# Editing a minibinder against the Acinetobacter hemocin immunity protein

Target, the hemocin immunity protein from Acinetobacter: MAHPSLGPHEGKELELMLQNKKELALFYTDSEVPDAFKPYLKSGRLHCKTIKYDLFLKGLDGKMYQVIHYIISQQPESKNVLRFVEVLAEIKQKGFCPNLEREVGRLLGYDDKDIEYYIQHYQNNHPNK

Starting binder: SPNRKKYLVRVRRKKTGTSFVLRVNDEELKEALAKYRGEPEKYDVKVFLTKGLSEDTIDRAQRALER

This is the structural model for those sequences.
């Protein structure tokens, strides 16, 4: 894993999805799905579900930014997409929960070793309060 | 207070669209901006203020801005 705060599929999400080795990808923030995805979103080979949260952050530039998740999939209303939306909403409400993080990792197609590495790193660097 | 961690710095890799987030004070902010905005072809950097947010809200925001 290149950086503990990045997923194990960093840099290869599109390739894995086009090979049918990854069902879902998650991108987020104030901005954009990566440019490489755009031809496939335009063609309908991939779909983007956008979830806008009631959470706004003030930027240093003085602007307000809404927290947004972009869920990329081949089947936008699949069982796994719908479950992923539910899990993300629950994490937003509850904060860090190892079981929910495991579910996120499995839905993103991560191996259990990578999932547990992330959880352990998070716990070591974010003590519970 | 210059030592308070008043900022979230989201660093987005332009190649992949994935991000990581640093929680930083004034000095660490200067260092992060120099490092990542020094390579604008690789990184997109955005800075958010933590003022007025609870610690729980900051943690949830940081996690929502990563991955």
């Amino acid at each position: 894993m290149a950086h503990p705060s990045l997923g194990p599929h960093e840099g290869k999400e599109l390739e894995l999805m086009l090979q049918n080795k990854k069902e879902l990808a998650l991108f987020y923030t104030d901005s954009e799905v990566p440019d490489a995805f755009k031809p496939y979103l335009k063609s309908g080979r991939l779909h983007c579900k956008t979830i806008k949260y009631d959470l706004f952050l003030k930027g240093l530039d003085g602007k307000m930014y809404q927290v947004i998740h972009y869920i990329i999939s081949q089947q936008p209303e699949s069982k796994n997409v719908l479950r992923f939306v539910e899990v993300l909403a629950e994490i937003k409400q509850k904060g860090f929960c190892p079981n929910l993080e495991r579910e996120v990792g499995r839905l993103l197609g991560y191996d259990d070793k990578d999932i547990e590495y992330y959880i352990q790193h998070y716990q070591n660097n974010h003590p519970n309060k | 207070s210059p030592n308070r961690k008043k900022y979230l710095v989201r660093v987005r890799r332009k190649k992949t669209g994935t991000s990581f987030v640093l929680r930083v004070n004034d000095e660490e902010l200067k260092e992060a901006l120099a490092k990542y905005r020094g390579e604008p072809e690789k990184y997109d950097v955005k800075v958010f203020l933590t003022k007025g947010l609870s610690e729980d809200t900051i943690d949830r925001a940081q996690r929502a801005l990563e991955r």

All structures and effects on binding described here are computed predictions, and none has been tested by experiment.

## Variant 1: D59E and R67Q

The pair D59E and R67Q ranks worse than the start, which remains the working design. Originally, binder Asp59 hydrogen-bonds to target Tyr122, while binder Arg67 lies against target Tyr28 and forms a salt bridge with Glu101. The variant cannot be placed reliably on the target, so its contacts offer no explanation.

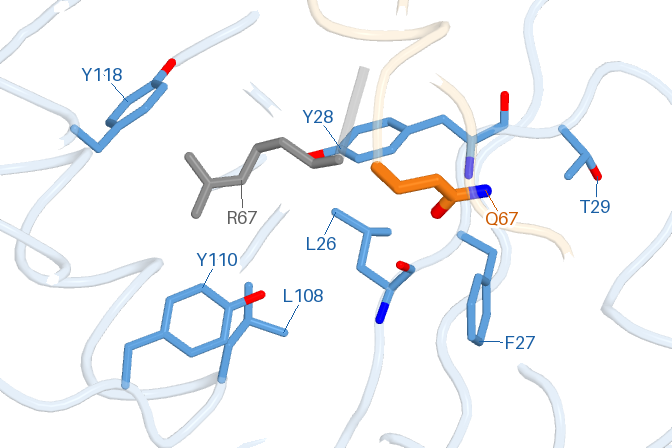
R67Q, with the old side chain in gray, the new one in orange, and target residues including Leu26, Tyr28 and Tyr118 in blue. Here and below, any dashes link polar atoms that lie close in one sampled model; a bond that most other predictions lack is treated as absent in the text.

## Variant 2: K46F and E66I

Together, K46F and E66I are predicted to be severely damaging. Binder Lys46 ordinarily pairs with target Asp30 and rests on Tyr65, and binder Glu66 makes a backbone hydrogen bond to target Tyr28. Phenylalanine cannot form the salt bridge, a plausible cost, but the new binding geometry is too uncertain to confirm this.

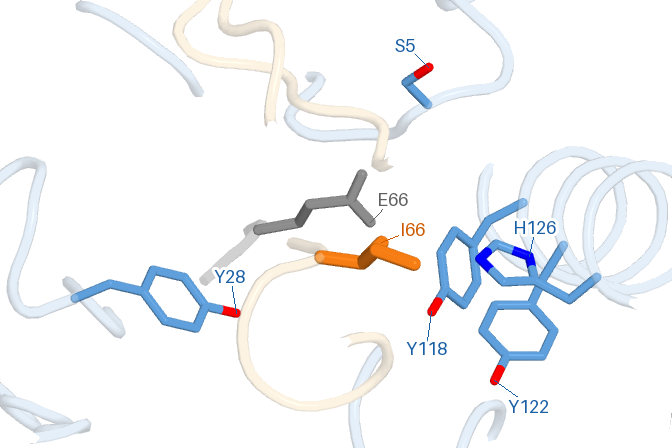
E66I beside target Ser5, Tyr28, Tyr118 and Tyr122.

## Variant 3: F20R and R67P

With F20R and R67P, the design is expected to be a much weaker binder. One edit puts a charge where binder Phe20 covers target His3 and Leu6; the other removes a partner of target Glu101 and constrains the backbone. Either could hurt, although no dependable model of this complex emerges.

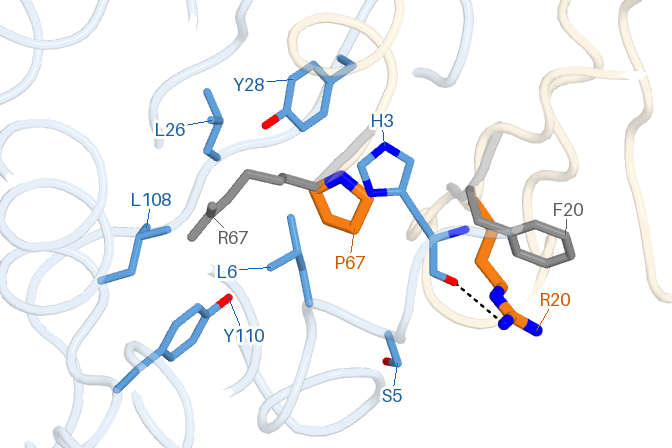
R67P and F20R with target His3, Ser5, Leu6 and Tyr28.

## Variant 4: T18K and R60M

Combining T18K and R60M is predicted to stabilize the complex greatly, and this becomes the working design. Binder Thr18 only leans on target Glu10. The longer lysine also reaches target Phe27, hydrogen-bonds to the Leu26 backbone and forms a salt bridge with Glu13, bringing positive charge to an acidic patch.

At binder position 60, methionine gives up arginine's hydrogen bonds to the backbone of target Lys92 and Gln93, and settles against Leu55 and Lys92. Binder Arg67 also gains contacts with target Ser5 and Tyr118. Both edits make chemical sense, and their contributions cannot be separated.

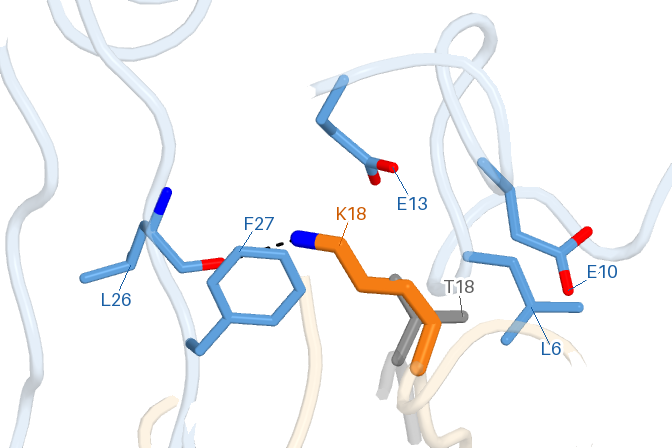
T18K among target Glu10, Glu13, Leu26 and Phe27.

## Variant 5: K18R and E66G

K18R with E66G ranks about level with the working design and is not carried forward. Binder Arg18 reproduces lysine's interactions and adds target Leu6, while binder Gly66 largely withdraws from target Ser5 and Tyr28. The edits may each be neutral, or they may offset one another.

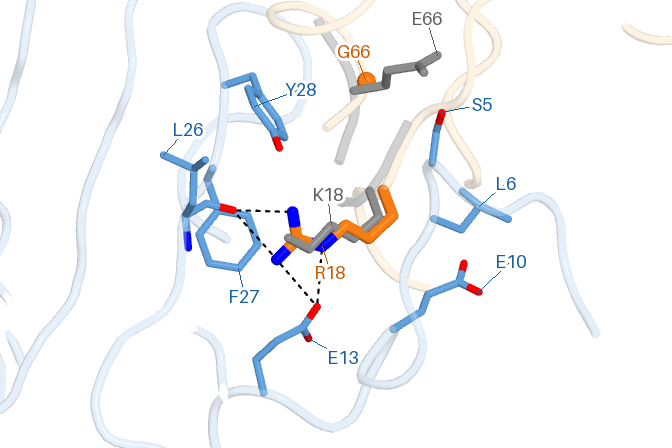
K18R and E66G with target Ser5, Glu10, Glu13 and Tyr28.

## Variant 6: M60K and R67V

M60K and R67V are predicted to be tolerated without gain, so neither is kept. Binder Lys60 leaves target Leu55 but hydrogen-bonds to the Gln93 backbone. Binder Val67 touches target Leu26 in place of arginine's contacts with Ser5, Tyr28, Glu101 and Tyr118. New packing elsewhere, including binder Leu49 on target Leu60, may compensate.

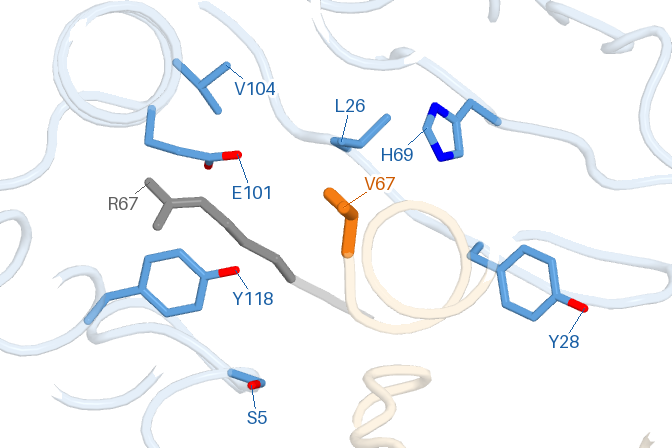
R67V near target Leu26, Tyr28, Glu101 and Tyr118.

## Variant 7: L53R and A64G

The variant carrying L53R and A64G is inferior by the score. Binder Leu53 hardly reaches the target, and arginine adds a hydrogen bond to the target's Phe56 backbone. However, binder Gly64 loses alanine's backbone hydrogen bond to target His69. Glycine also tends to loosen helices, which may unsettle this stretch of the binder's second helix.

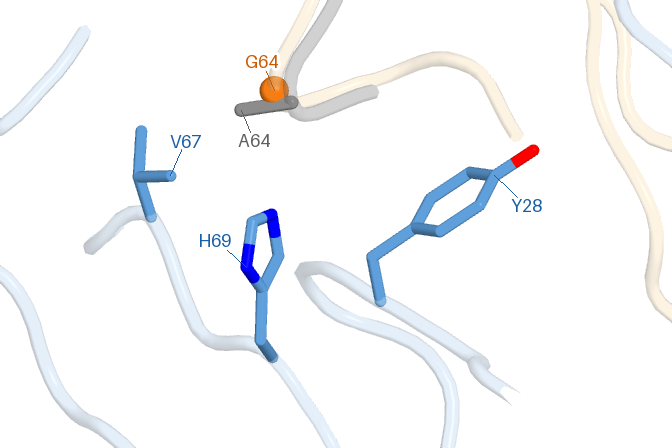
A64G facing target Tyr28, Val67 and His69.

## Variant 8: D56Q and L65I

Introducing D56Q and L65I makes little predicted difference, and the working design stands. Binder position 56 trades a salt bridge with target Lys129 for a hydrogen bond to the Gln93 backbone. Binder position 65 shifts its packing from target Leu57 to Tyr28. These look like exchanges of similar overall value.

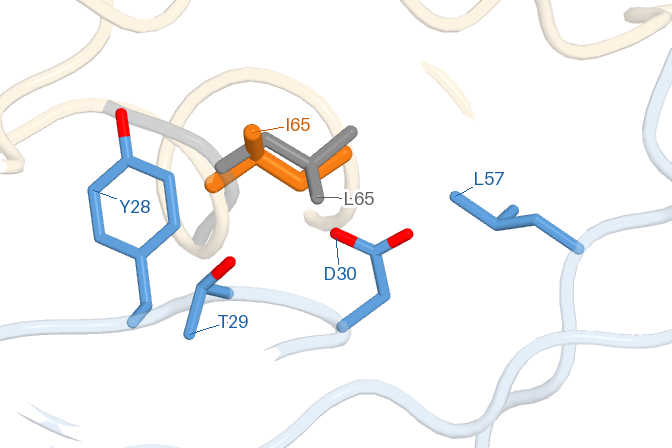
L65I with target Tyr28, Thr29 and Leu57.

## Variant 9: K46R and T57E

K46R plus T57E is expected to bind about as well as the working design and is not adopted. Binder Arg46 preserves the salt bridge to target Asp30 and the packing on Tyr65, suggesting that either long, positive side chain fits. Binder Glu57 reaches target Leu55 more fully than threonine, with no evident benefit.

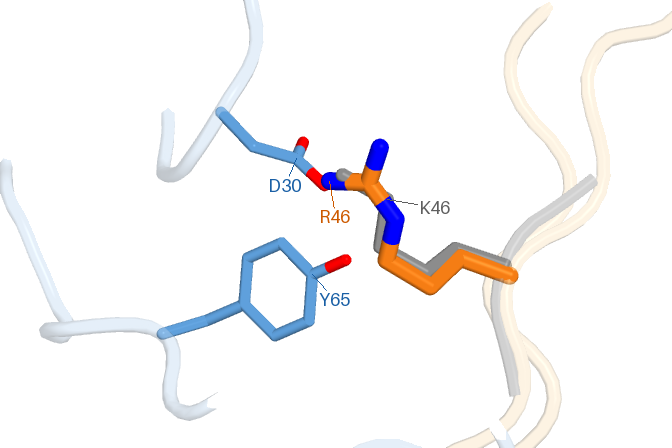
K46R beside target Asp30 and Tyr65.

## Variant 10: F20S and E66R

The edits F20S and E66R are predicted to destabilize the complex. Serine is too small to replace binder Phe20 against target His3 and Leu6. Binder Arg66 leaves target Ser5 for Tyr118 and Tyr122, while binder Arg63 loses its salt bridge with target Glu101. The cost could come from the missing ring, the rearranged tail, or both.

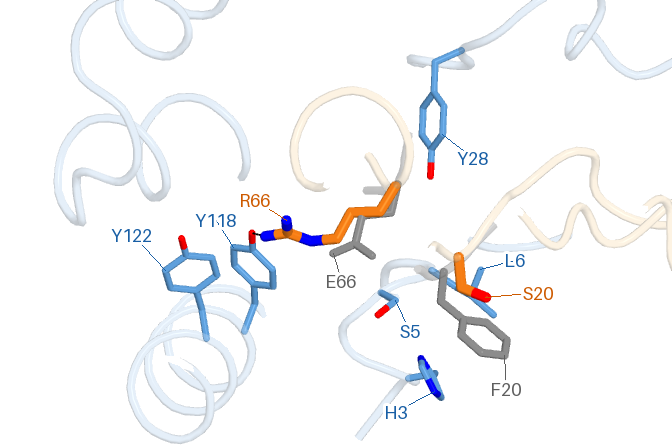
E66R and F20S with target His3, Leu6, Tyr118 and Tyr122.

## Variant 11: K18L and F48Y

Pairing K18L with F48Y gives a design that ranks far worse. Binder Leu18 touches target Leu6 and Glu10 but loses lysine's links to Glu13, Leu26 and Phe27. Binder Tyr48 keeps phenylalanine's packing on target Leu57 and Tyr65 and adds a hydrogen bond to Asp30. The lost contacts point toward position 18, although binder Phe20 and Arg67 also lose contacts, and the added hydroxyl may carry its own cost.

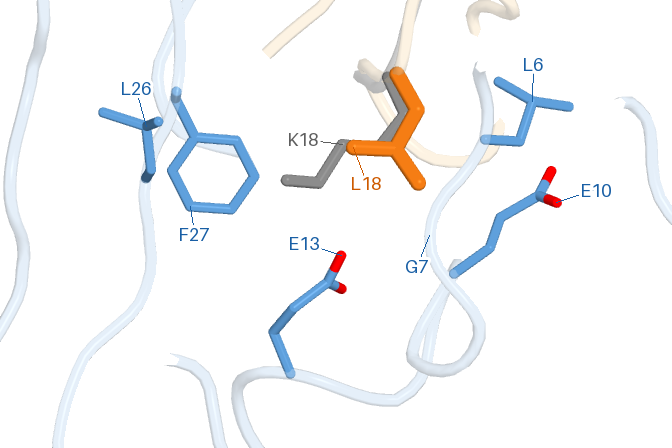
K18L among target Leu6, Glu10, Glu13 and Phe27.

## Variant 12: F20H and M60I

F20H and M60I are predicted to be tolerated, with no advantage over the working design. Binder His20 keeps target His3 but releases Leu6, and binder Ile60 keeps target Lys92 but releases Leu55. A ring at position 20 may be enough, though the contacts do not explain why the thinner packing costs so little.

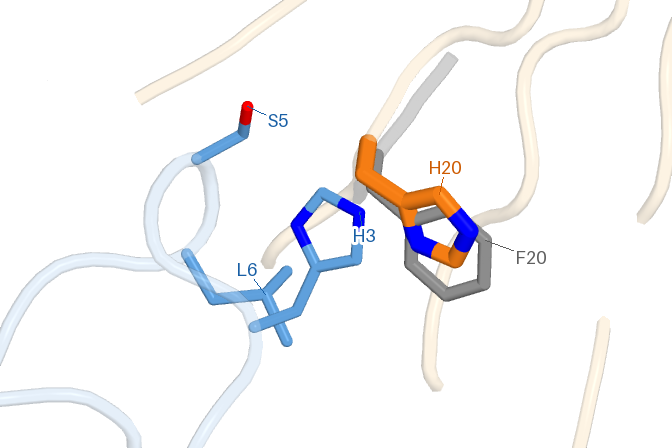
F20H next to target His3, Ser5 and Leu6.

## Variant 13: M60W and E66G

With M60W and E66G, the design is expected to be a stronger binder, and both edits join T18K in the working design. Binder Trp60 retains methionine's contacts with target Leu55 and Lys92 and extends to Tyr53, Val67 and Ile91. Its broad ring system appears to fill this largely hydrophobic site more completely.

Binder Gly66 loses the backbone hydrogen bond to target Tyr28 but makes one to Ser5. Since E66G brings no net gain in variant 5, tryptophan is the likelier contributor, although neither edit is tested alone.

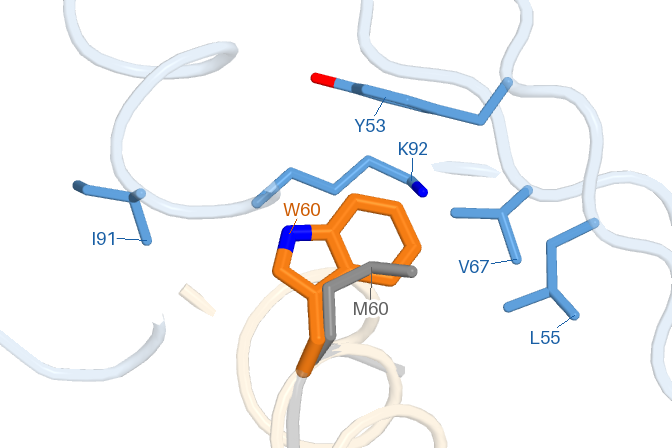
M60W surrounded by target Tyr53, Leu55, Val67, Ile91 and Lys92.

## Variant 14: V47Y and D59Y

V47Y with D59Y is predicted to be highly damaging. Binder Tyr47 still touches target Leu60 but loses valine's backbone hydrogen bond to it, part of the pairing that aligns the binder's third strand with the target.

In the working design, binder Asp59 hydrogen-bonds to target Tyr122 and His126 and pairs with Lys129. Tyrosine replaces those bonds with extensive contacts around target Ile91, Phe96 and Glu101, while neighboring binder Trp60 loses target Leu55 and Val67. Added bulk may therefore create contacts at the expense of more valuable ones.

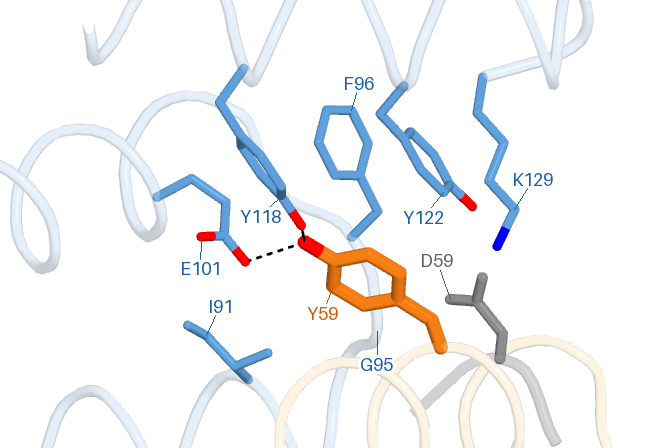
D59Y with target Phe96, Glu101, Tyr122 and Lys129.

## Variant 15: G17M and K18M

G17M and K18M leave the ranking essentially unchanged and are not retained. Binder Met17 reaches target Glu32 and Pro34, where glycine offers almost nothing. Binder Met18 loses lysine's polar bonds but still lies along target Glu10, Phe27 and Tyr28, and adds Leu6. Charge at position 18 thus seems dispensable here, perhaps because a long, unbranched chain preserves the packing or because Met17 compensates.

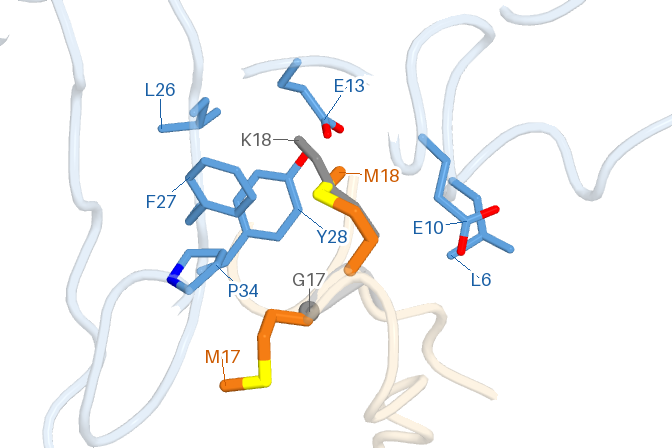
K18M and G17M near target Glu10, Phe27, Tyr28 and Pro34.

## Variant 16: R10I and R67V

The combination of R10I and R67V ranks worse. Binder Ile10 touches target Asp30 without arginine's salt bridge. Binder Val67 retains the backbone hydrogen bond to target Tyr28 but loses Glu101, Val104 and Tyr118. The tolerance of R67V in variant 6 casts suspicion on R10I, though the surrounding sequence differs and valine now lacks its contact with target Leu26.

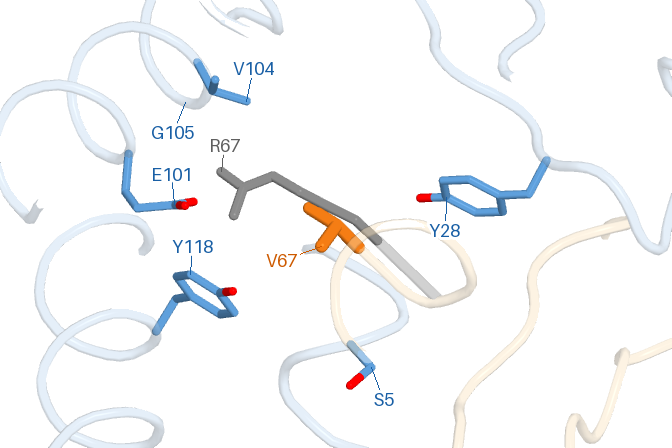
R67V beside target Tyr28, Glu101, Val104 and Tyr118.

## Variant 17: S19N and R63K

S19N and R63K are predicted to be roughly neutral, leaving the working design in place. Binder Asn19 stays on target Tyr28 but drops the hydrogen bond to Ser31. Binder Lys63 stays on target Tyr122 but loses Phe96 and Glu101. New bonds from binder Arg12 to target Ser31, and from binder Asp56 to target Lys129, may make up the difference.

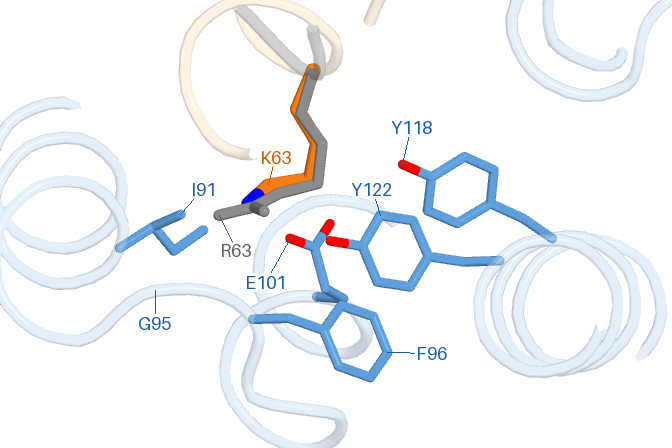
R63K among target Phe96, Glu101 and Tyr122.

## Variant 18: K18R and W60F

K18R with W60F is comparable by the score and does not replace the working design. Binder Arg18 preserves the bonds to target Glu13 and Leu26. Binder Phe60 covers target Tyr53, Leu55 and Lys92 without reaching Val67 or Ile91, suggesting that a smaller aromatic ring can do much of tryptophan's work.

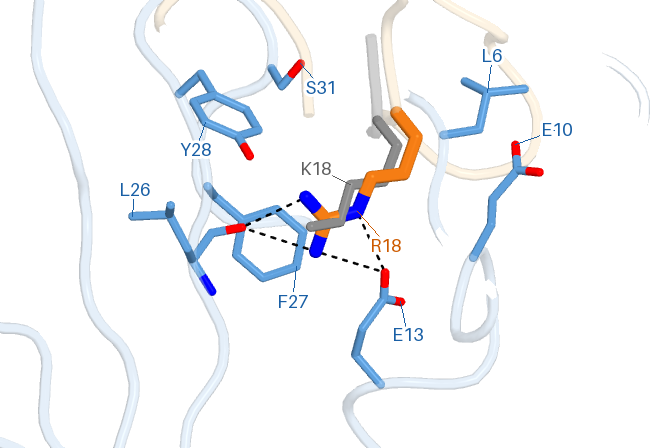
K18R with target Glu10, Glu13, Leu26 and Phe27.

## The final design: T18K, R60W and E66G

Variant 13 is the best overall. It ranks far better than the start, and its interface is modeled with confidence.

Final sequence: SPNRKKYLVRVRRKKTGKSFVLRVNDEELKEALAKYRGEPEKYDVKVFLTKGLSEDTIDWAQRALGR

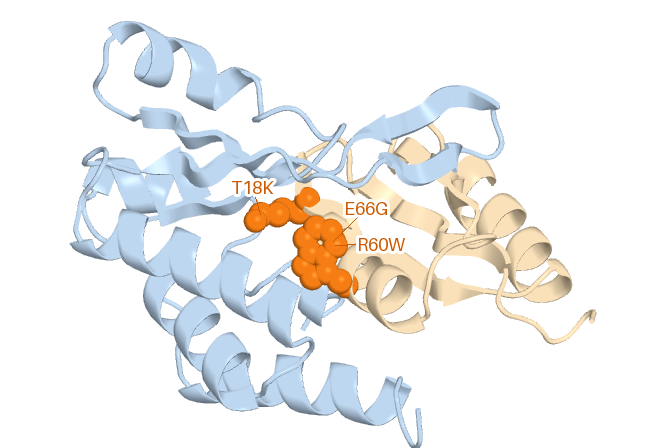
The whole complex, with the target in pale blue, the binder in pale orange, and orange spheres marking T18K, R60W and E66G.

## What this target wants from a binder

The predictions favor an aromatic side chain at binder position 60, facing target Tyr53 and Leu55, and a long side chain at binder position 18, reaching target Phe27. Lysine or arginine there also pairs with target Glu13, while methionine is tolerated alongside G17M. Because the edits come in pairs, these preferences are inferences.

The favored designs also keep positive binder residues at 10 and 46 around target Asp30, a ring at binder position 20, and binder Asp59 near target Tyr122. Binder Val47, Phe48 and Leu49 supply strand pairing and hydrophobic packing. In the binder's tail, glycine is acceptable at 66, and arginine is the safest choice at 67, though valine is tolerated in one setting.

The predictions argue against hydrophobic replacements for the partners of target Asp30, tyrosines at binder positions 47 and 59 together, and K18L combined with F48Y. Glycine at binder position 64, serine or arginine at 20, and proline or glutamine at 67 appear only in variants that rank worse.